Biochemist: This site on the DUF1433 domain-containing protein from Listeria booriae mixes greasy helical surface with an exposed strand and charges of both signs. How does a nanobody cover one without offending the others?

The target is: MHNKNVEEEAYWDKQKERITLFLKYNYEGVDKITFEDTYKLPTGTVGIDGYVNDDKELDFSADIDSGMNFEAGGSTSAKLADMSKKEYRVKKKTVSDILKENNSINN

The starting nanobody is: QVQLQESGGGLVQAGGSLRLSCAASRSISDLILTNWYRQPPGMQRELVATITNSGLLVYADSVKGRFTISRDRARNTVYLQMNSLKPEDTGVYYCNADLNLRGSRSIDNYWGQGTQVTVSS

Computed backbone of the complex, before any changes:
């Protein structure tokens, strides 16, 4: 049914928005993001691979726990990790943390 | 494919206000994120504010409480209202947009030409 395709597209559109926000907030110099394949692990974790700035050495995997939205899960290559903002080199802000810090000022 | 045109920059005294505009050549409802960056003299570009397609707002710590990002869908324009300006806010301000083209897994990034903001003490 095309309704399931629409729901899956909406799900990944939402996750891509969240991943894009996460990358731009936590890293310096992130411009273009290319998403590659999605995957599903036996544990129910889903995810998507990608890379930034047309450089496949600046690659990442974004992992999403079953039933959740993207927060900060997954991994980055060493080269992409080197682009971390100074304050976030040890621990990245989750998408929920980013939004929570801004909720008190928004409409 | 989107063209972005910034306006509203200029010279202002500390404590003053400016409103930057970013006019887009396509519906801003098609943009996944719209961002304002700035480049202070002799420094790298830094993210200032973001508005997501779903309407979520994010600010850099240095501007939180002073700057407001907003949009007007009818005019295909995103704004940055800058209040309580400081000399440290001086720089070239760039509009930047993230667009997912139909049929593409890439989120392509587009830059405007920039508008100068100078805050004198």
């Amino acid at each position: 049914m095309h309704n399931k395709n629409v729901e899956e597209e909406a799900y990944w559109d939402k996750q891509k928005e969240r991943i894009t926000l996460f990358l731009k907030y936590n890293y310096e110099g992130v411009d273009k993001i290319t998403f590659e394949d999605t995957y599903k692990l036996p544990t129910g974790t889903v995810g998507i691979d990608g890379y930034v700035n047309d450089d496949k050495e600046l690659d990442f995997s974004a992992d999403i726990d079953s039933g959740m939205n993207f927060e900060a899960g997954g991994s980055t290559s060493a080269k992409l990790a080197d682009m971390s903002k100074k304050e976030y080199r040890v621990k990245k802000k989750t998408v929920s943390d980013i939004l929570k810090e801004n909720n008190s000022i928004n409409n | 494919q989107v063209q972005l045109q910034e306006s509203g920059g200029g010279l202002v005294q500390a404590g003053g206000s400016l409103r930057l505009s970013c006019a887009a050549s396509r519906s801003i409802s098609d943009l996944i994120l719209t961002n304002w960056y700035r480049q202070p003299p002799g420094m790298q570009r830094e993210l200032v504010a973001t508005i997501t397609n779903s309407g979520l707002l994010v600010y850099a710590d240095s501007v939180k409480g002073r700057f407001t990002i907003s949009r007007d869908r009818a005019r295909n324009t995103v704004y940055l209202q800058m209040n309580s300006l400081k000399p440290e806010d001086t720089g070239v301000y760039y509009c930047n947009a993230d667009l997912n083209l139909r049929g593409s897994r890439s989120i392509d990034n587009y830059w405007g030409q920039g508008t100068q903001v100078t805050v004198s003490s």

Structural biologist: Its CDR1 and CDR2 meet the helices, while CDR3 pairs with the strand. All structures and binding outcomes here are computed predictions, with no assay behind them. Numbering is sequential along each chain, not by an antibody scheme, and each trial is compared with the baseline, the best design so far.

Biochemist: In CDR3, Ile107 pairs backbones with target Ile33 and rests on target Phe35, while Asn109 touches target Asp31. Do p.Ile107Gln and p.Asn109Asp cost us binding?

Structural biologist: Yes, a large loss is predicted. No reliable pose emerges, so lost hydrophobic packing and repulsion between acids are only suspects.

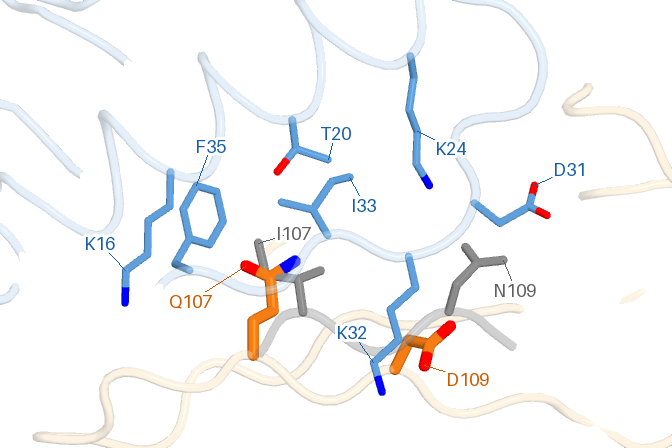
p.Ile107Gln and p.Asn109Asp near target Asp31, Ile33 and Phe35, with old side chains gray, new ones orange and target residues blue. Only one of the repeated predictions is pictured each time, with dashes for its possible hydrogen bonds; the text counts only contacts that most of the models share.

Biochemist: Binder Asp108 forms a salt bridge with target Lys32. Can p.Asp108Tyr with p.Asn109Arg, beside target Asp31, out-bind the baseline?

Structural biologist: No, it is predicted to fall far short, again with no trustworthy placement. Tyrosine cannot form that bridge, but either substitution could be responsible.

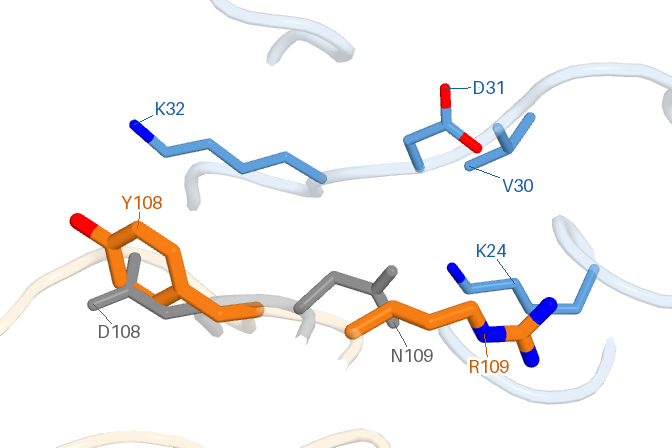
p.Asp108Tyr and p.Asn109Arg near target Asp31 and Lys32.

Biochemist: Leu56 in CDR2 leans on target Leu99, and Ser106 in CDR3 hydrogen-bonds to target Thr34. What happens to affinity with p.Leu56Asp and p.Ser106Glu?

Structural biologist: Predicted affinity rises, and both enter the baseline. Asp56 still touches target Leu99. Glu106 lies against target Thr34 and takes over the Lys32 salt bridge from binder Asp108. That pairing may help despite nearby target Asp54, though neither substitution is tested alone.

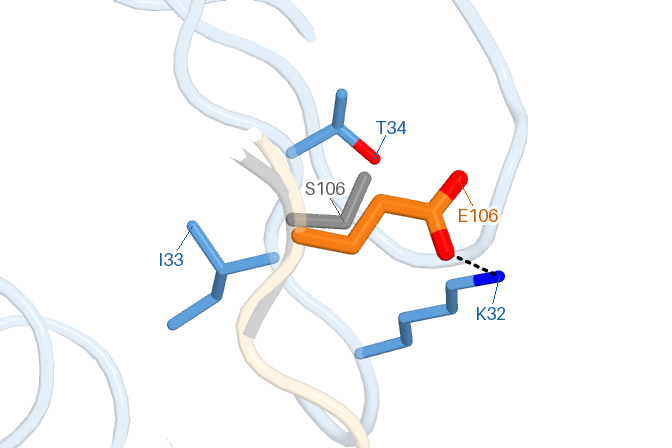
p.Ser106Glu beside target Lys32 and Thr34.

Biochemist: With binder Asp56 on target Leu99 and binder Asn109 on target Asp31, is p.Asp56Glu plus p.Asn109Asp harmful or helpful?

Structural biologist: Very harmful, the prediction says. Glu56 keeps its contact, but Asp109 puts negative charge beside target Asp31, a plausible source of repulsion.

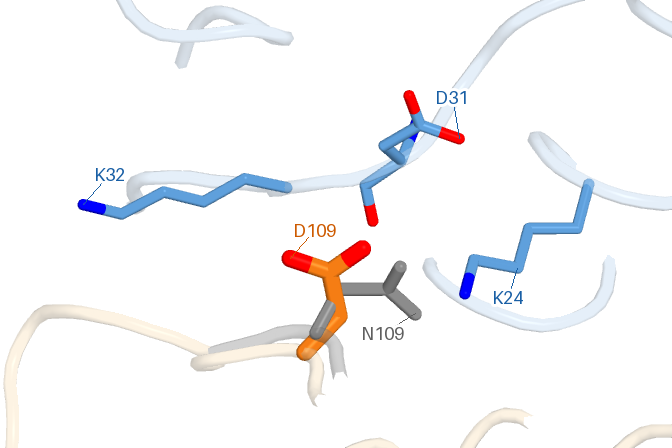
p.Asn109Asp beside target Asp31.

Biochemist: In CDR2, Asn53 grazes target Glu17, and the Tyr59 backbone hydrogen-bonds to target Asn102. Would you expect p.Asn53Lys and p.Tyr59Asn to loosen the hold?

Structural biologist: No, the modelled hold tightens, and both are kept. Their own contacts hardly change, though framework Asp61 gains a hydrogen bond to target Tyr88. The contacts offer no clear explanation.

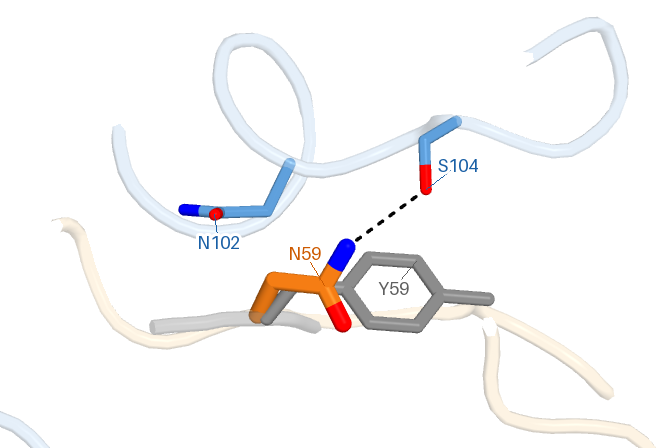
p.Tyr59Asn near target Asn102 and Ser104.

Biochemist: Asn35 in CDR1 brushes target Lys24, and binder Asn59 keeps that backbone bond. Is p.Asn35Asp with p.Asn59Ser an upgrade?

Structural biologist: No, a large predicted downgrade. Asp35 gains a salt bridge with target Lys24, and Ser59 retains the bond. Binder Trp111 leaves target Asp31, but little else accounts for the drop.

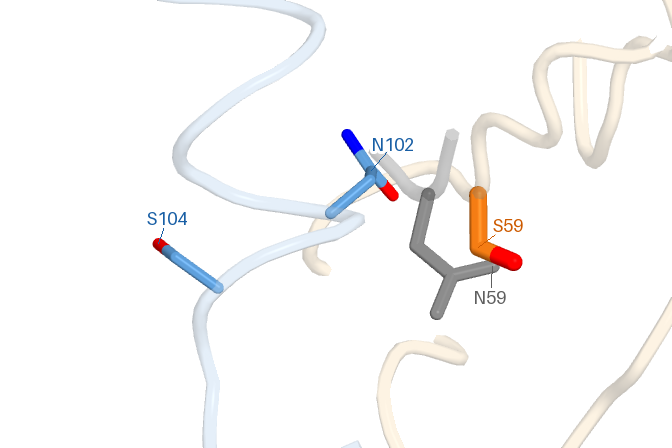
p.Asn59Ser near target Asn102 and Ser104.

Biochemist: Binder Arg105 and Ile107 pair backbones with target Phe35 and Ile33, and Ile107 packs against both. Is there a cost to p.Arg105Asn with p.Ile107Glu?

Structural biologist: Yes, a heavy one in the model. Asn105 finds no lasting partner, and Glu107 bridges to target Lys32 in place of binder Glu106. The strand pairing at both positions disappears, which probably matters more than any bridge.

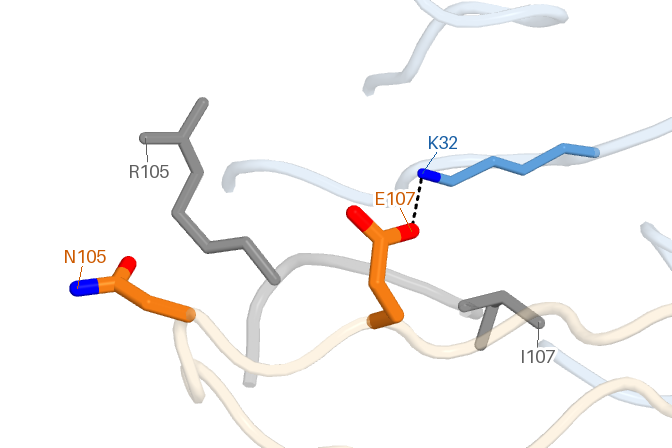
p.Arg105Asn and p.Ile107Glu near target Lys32, with the old binder laid onto the new pose.

Biochemist: Val58 in CDR2 nestles against target Leu21, Tyr25, Ile98 and Asn102. Can p.Val58Ala with p.Asn35Arg, at the edge of target Lys24, beat the baseline?

Structural biologist: No, its computed binding falls short. Ala58 reaches only target Asn102, while Arg35 brings positive charge against target Lys24. Both the vacated hydrophobic patch and the repulsion could contribute.

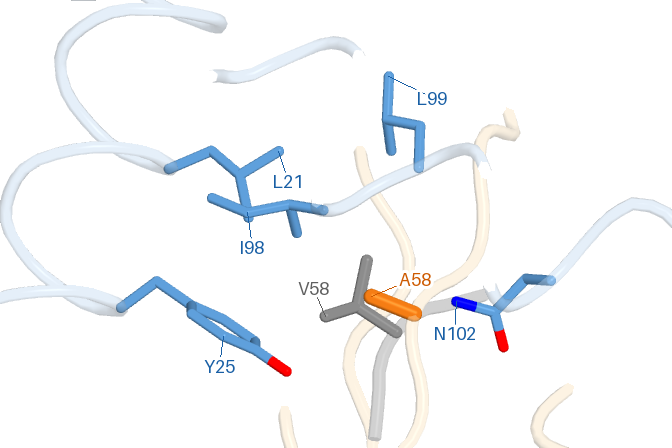
p.Val58Ala facing target Leu21, Tyr25, Ile98 and Asn102.

Biochemist: In CDR3, Asn100 hydrogen-bonds to target Asp13, and Asn109 still rests on target Asp31. How does affinity respond to p.Asn100Gln and p.Asn109Ser?

Structural biologist: It is predicted to rise, so both join the baseline. Gln100 merely skims target Lys16. Ser109 hydrogen-bonds to target Lys24 and pairs backbones with target Asp31. A small hydroxyl side chain may let the strand pairing extend, although the credit cannot be divided.

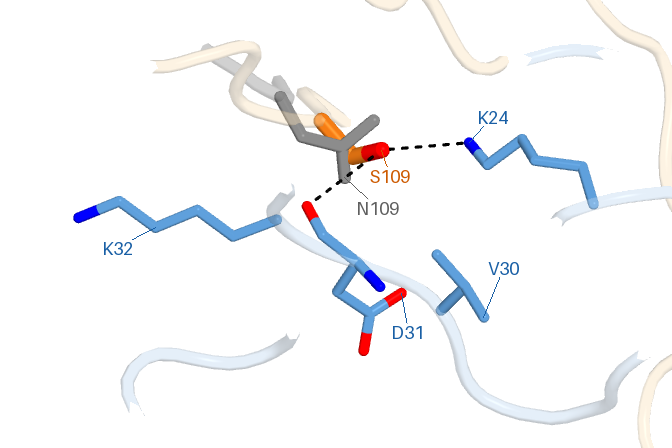
p.Asn109Ser beside target Lys24 and Asp31.

Biochemist: Binder Lys53 scarcely reaches target Glu17, while Asp98 in CDR3 forms a salt bridge with target Lys24. Do p.Lys53Asn and p.Asp98Glu help or harm?

Structural biologist: They harm predicted binding greatly. Asn53 stays peripheral and Glu98 keeps the bridge, but binder Asn96 and Ser109 lose their hydrogen bonds to target Lys24. The longer acid may disturb that arrangement.

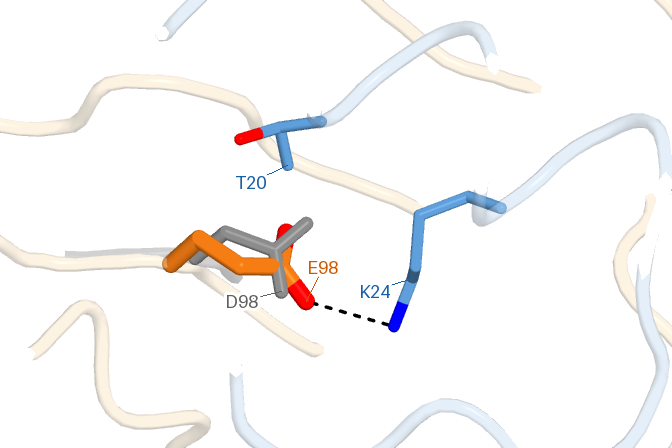
p.Asp98Glu near target Thr20 and Lys24.

Biochemist: Leu33 in CDR1 covers target Thr20 and Leu21. Would p.Leu33Val loosen things, together with p.Asp98Lys at the bridge to target Lys24?

Structural biologist: Yes, the predicted hold loosens sharply, with no dependable pose. Lysine facing lysine is an obvious suspect, and valine may also be too short.

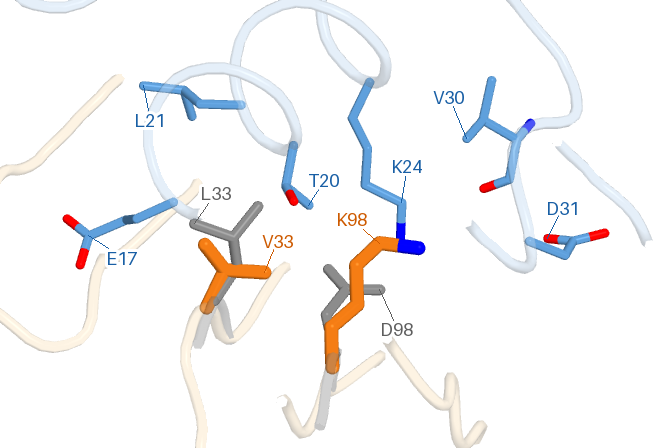
p.Leu33Val and p.Asp98Lys near target Thr20, Leu21 and Lys24, with the variant laid onto the earlier pose.

Biochemist: Ile32 in CDR1 touches target Glu17, and binder Ser109 links target Lys24 and Asp31. Are p.Ile32Leu and p.Ser109Arg an improvement?

Structural biologist: No, the model gives a large downgrade. Leu32 keeps its contact. Arg109 gains a salt bridge with target Asp31, but loses the backbone pairing and puts like charge near target Lys24, whose bond to binder Asn96 goes. That looks like a poor trade.

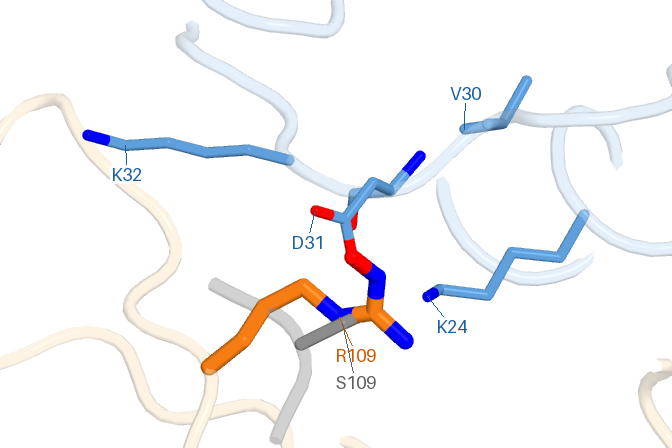
p.Ser109Arg between target Lys24 and Asp31.

Biochemist: Binder Leu33 sits on target Thr20 and Leu21, and binder Asp56 on target Leu99, near target Glu17. Do we pay for p.Leu33Asp and p.Asp56Glu?

Structural biologist: Yes, much predicted binding is lost. Glu56 stays on target Leu99, but Asp33 makes only glancing contact, and binder Thr50 loses target Tyr25. A carboxylate is probably poor cover for this helix.

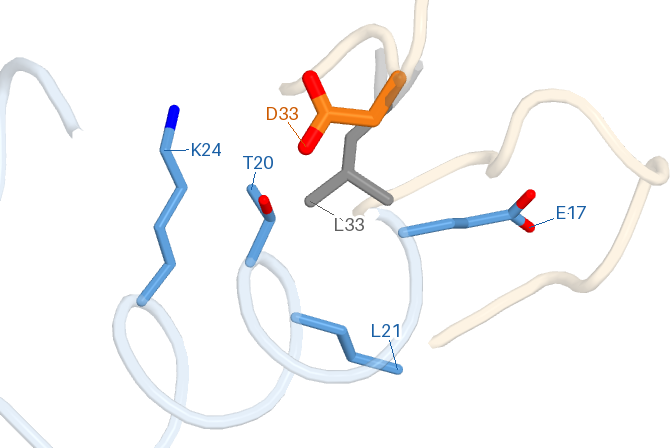
p.Leu33Asp near target Thr20, Leu21 and Lys24.

Biochemist: Ser54 in CDR2 hydrogen-bonds to target Glu17, and Asn96 in CDR3 to target Lys24. Can p.Ser54Asn with p.Asn96Asp outdo the baseline?

Structural biologist: No, it is predicted to bind less well. Asp96 gains a salt bridge with target Lys24, but Asn54 loses target Glu17, and binder Leu47 and Thr50 shed helix contacts. Those losses may outweigh the bridge.

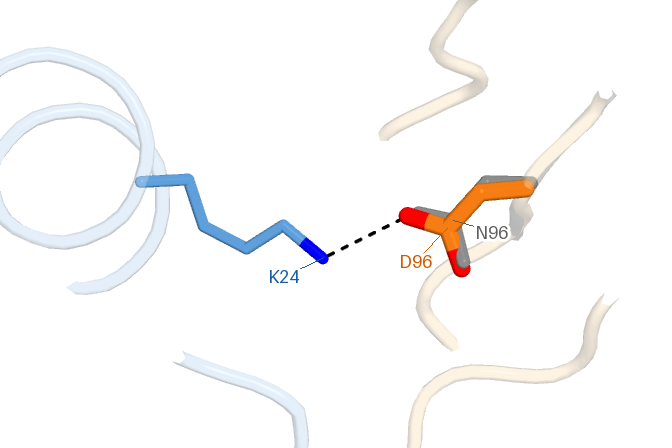
p.Asn96Asp beside target Lys24.

Biochemist: What becomes of affinity with p.Leu33Gln, over target Thr20 and Leu21, and p.Ser109Gly, at the bonds to target Lys24 and Asp31?

Structural biologist: Computed affinity falls. Gln33 and Gly109 only graze the target, and the hydrogen bonds at 109 vanish. Smallness alone seems insufficient there, though the lost leucine packing confounds the comparison.

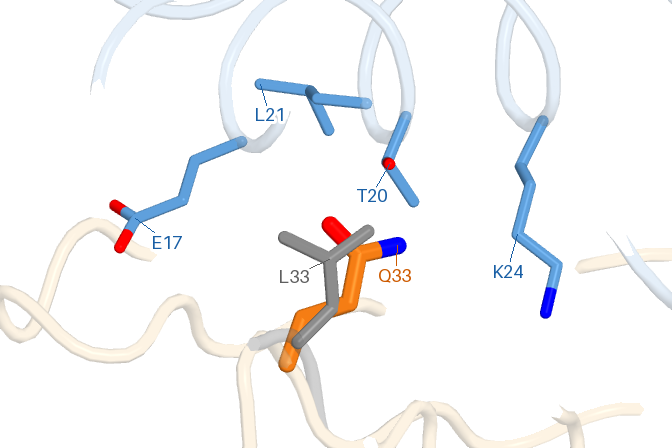
p.Leu33Gln near target Thr20, Leu21 and Lys24.

Biochemist: Binder Val58 meets target Leu21, Tyr25 and Ile98, and binder Glu106 bridges to target Lys32. Are p.Val58Pro and p.Glu106Trp harmful or helpful?

Structural biologist: Severely harmful, as predicted, and the pose is too uncertain to read. Proline could distort the backbone, and tryptophan cannot supply the charge.

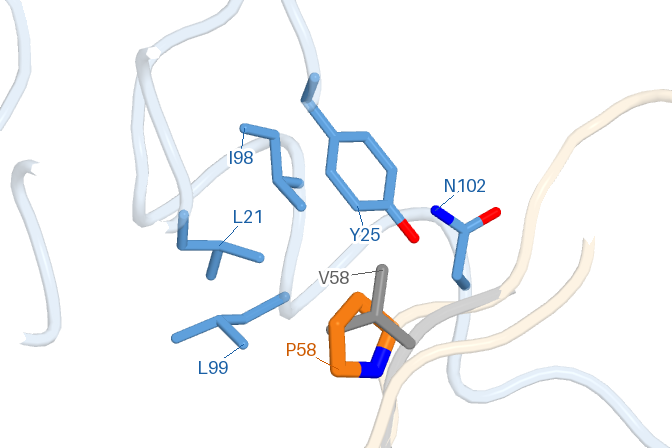
p.Val58Pro near target Leu21, Tyr25 and Ile98.

Biochemist: Would you expect a looser hold from p.Leu33His, on target Thr20 and Leu21, with p.Asp56Tyr, on target Leu99?

Structural biologist: Yes, the model loosens it greatly. His33 hydrogen-bonds to the backbone of target Glu17 but abandons target Leu21, as does binder Thr50. Tyr56 still touches target Leu99. The new bond probably cannot replace the lost packing.

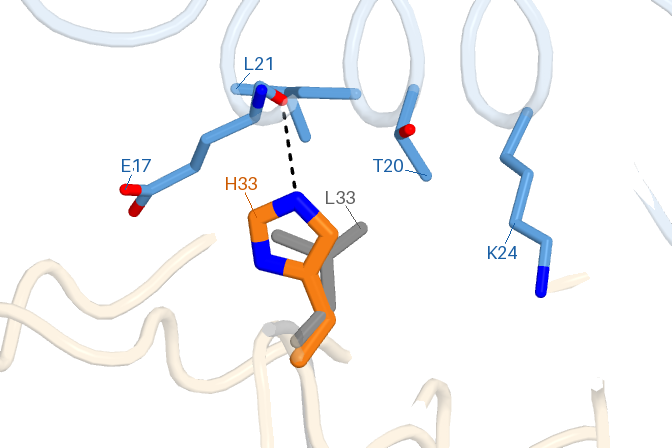
p.Leu33His near target Glu17, Thr20 and Leu21.

Biochemist: Is p.Leu33Phe on that same helix patch an upgrade, alongside p.Ser54Asn at the hydrogen bond to target Glu17?

Structural biologist: No, a predicted downgrade. Phe33 contacts target Glu17, Thr20 and Leu21, but Asn54 has no stable partner. The pose shifts and binder Thr50 loses helix contacts, perhaps through the ring's bulk or the missing serine bond.

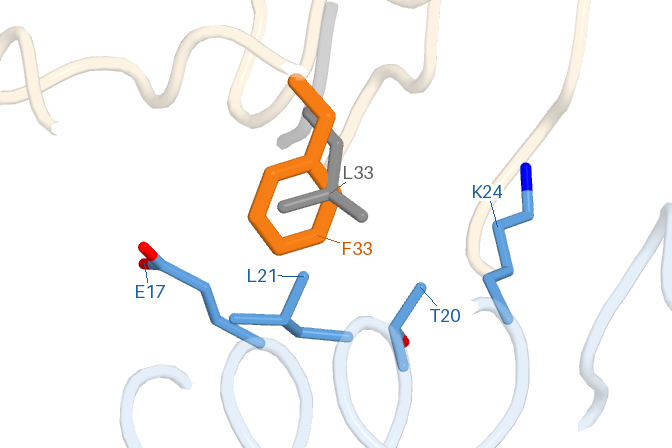
p.Leu33Phe against target Glu17, Thr20 and Leu21.

Biochemist: Binder Asp56 lies near target Glu17 and Leu99, and binder Ser109 bonds to target Lys24 and Asp31. Do p.Asp56Lys and p.Ser109Phe cost anything?

Structural biologist: Yes, the predicted loss is large. Lys56 keeps touching target Leu99. Phe109 spreads across target Thr20, Lys24 and Val30 through Ile33, but makes none of serine's hydrogen bonds, and binder Thr52 loses target Glu17. Broader contact apparently need not mean better fit.

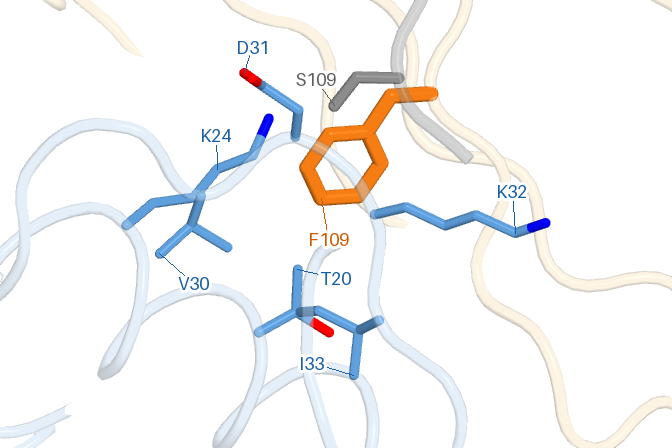
p.Ser109Phe among target Thr20, Lys24, Asp31 and Ile33.

Biochemist: Which design comes out best overall?

Structural biologist: The one carrying p.Asn53Lys, p.Leu56Asp, p.Tyr59Asn, p.Asn100Gln, p.Ser106Glu and p.Asn109Ser. Its predicted binding is far better than the start's, with a confidently modelled interface.

Its sequence is: QVQLQESGGGLVQAGGSLRLSCAASRSISDLILTNWYRQPPGMQRELVATITKSGDLVNADSVKGRFTISRDRARNTVYLQMNSLKPEDTGVYYCNADLQLRGSREIDSYWGQGTQVTVSS

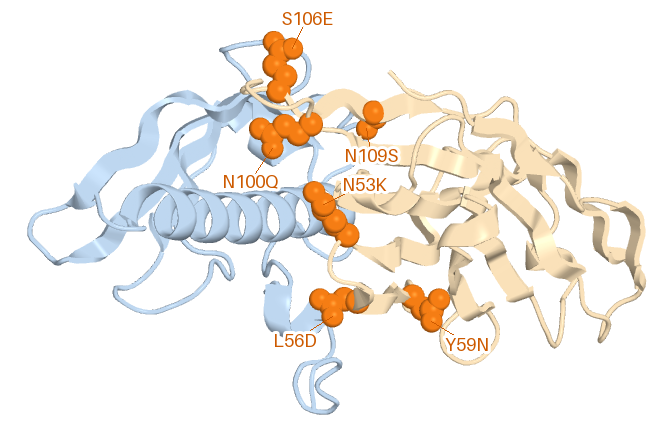
The final complex, with the target pale blue, the binder pale orange and side chains that differ from the start as orange spheres.

Biochemist: So what does this target want from a binder?

Structural biologist: Substitutions came in pairs, so individual preferences are inferences. On the helices, the predictions favor medium aliphatic side chains: binder Leu33 over target Thr20 and Leu21, and binder Val58 against target Leu21, Tyr25 and Ile98. Small hydroxyl residues complete that face, with binder Thr50 bonding to target Tyr25, and binder Thr52 and Ser54 to target Glu17.

Along the strand, they favor backbone pairing through binder Arg105, Ile107 and Ser109, with a hydrophobic side chain at 107 and acids at 106 and 108 for target Lys32. Target Lys24 is best served by the compact polar set of binder Asn96, Asp98 and Ser109.

They disfavor charge or bulk at binder position 109, polar residues at 33, alanine or proline at 58, and positive charge beside target Lys24. Above all, avoid buying a new salt bridge at the expense of existing packing and hydrogen bonds.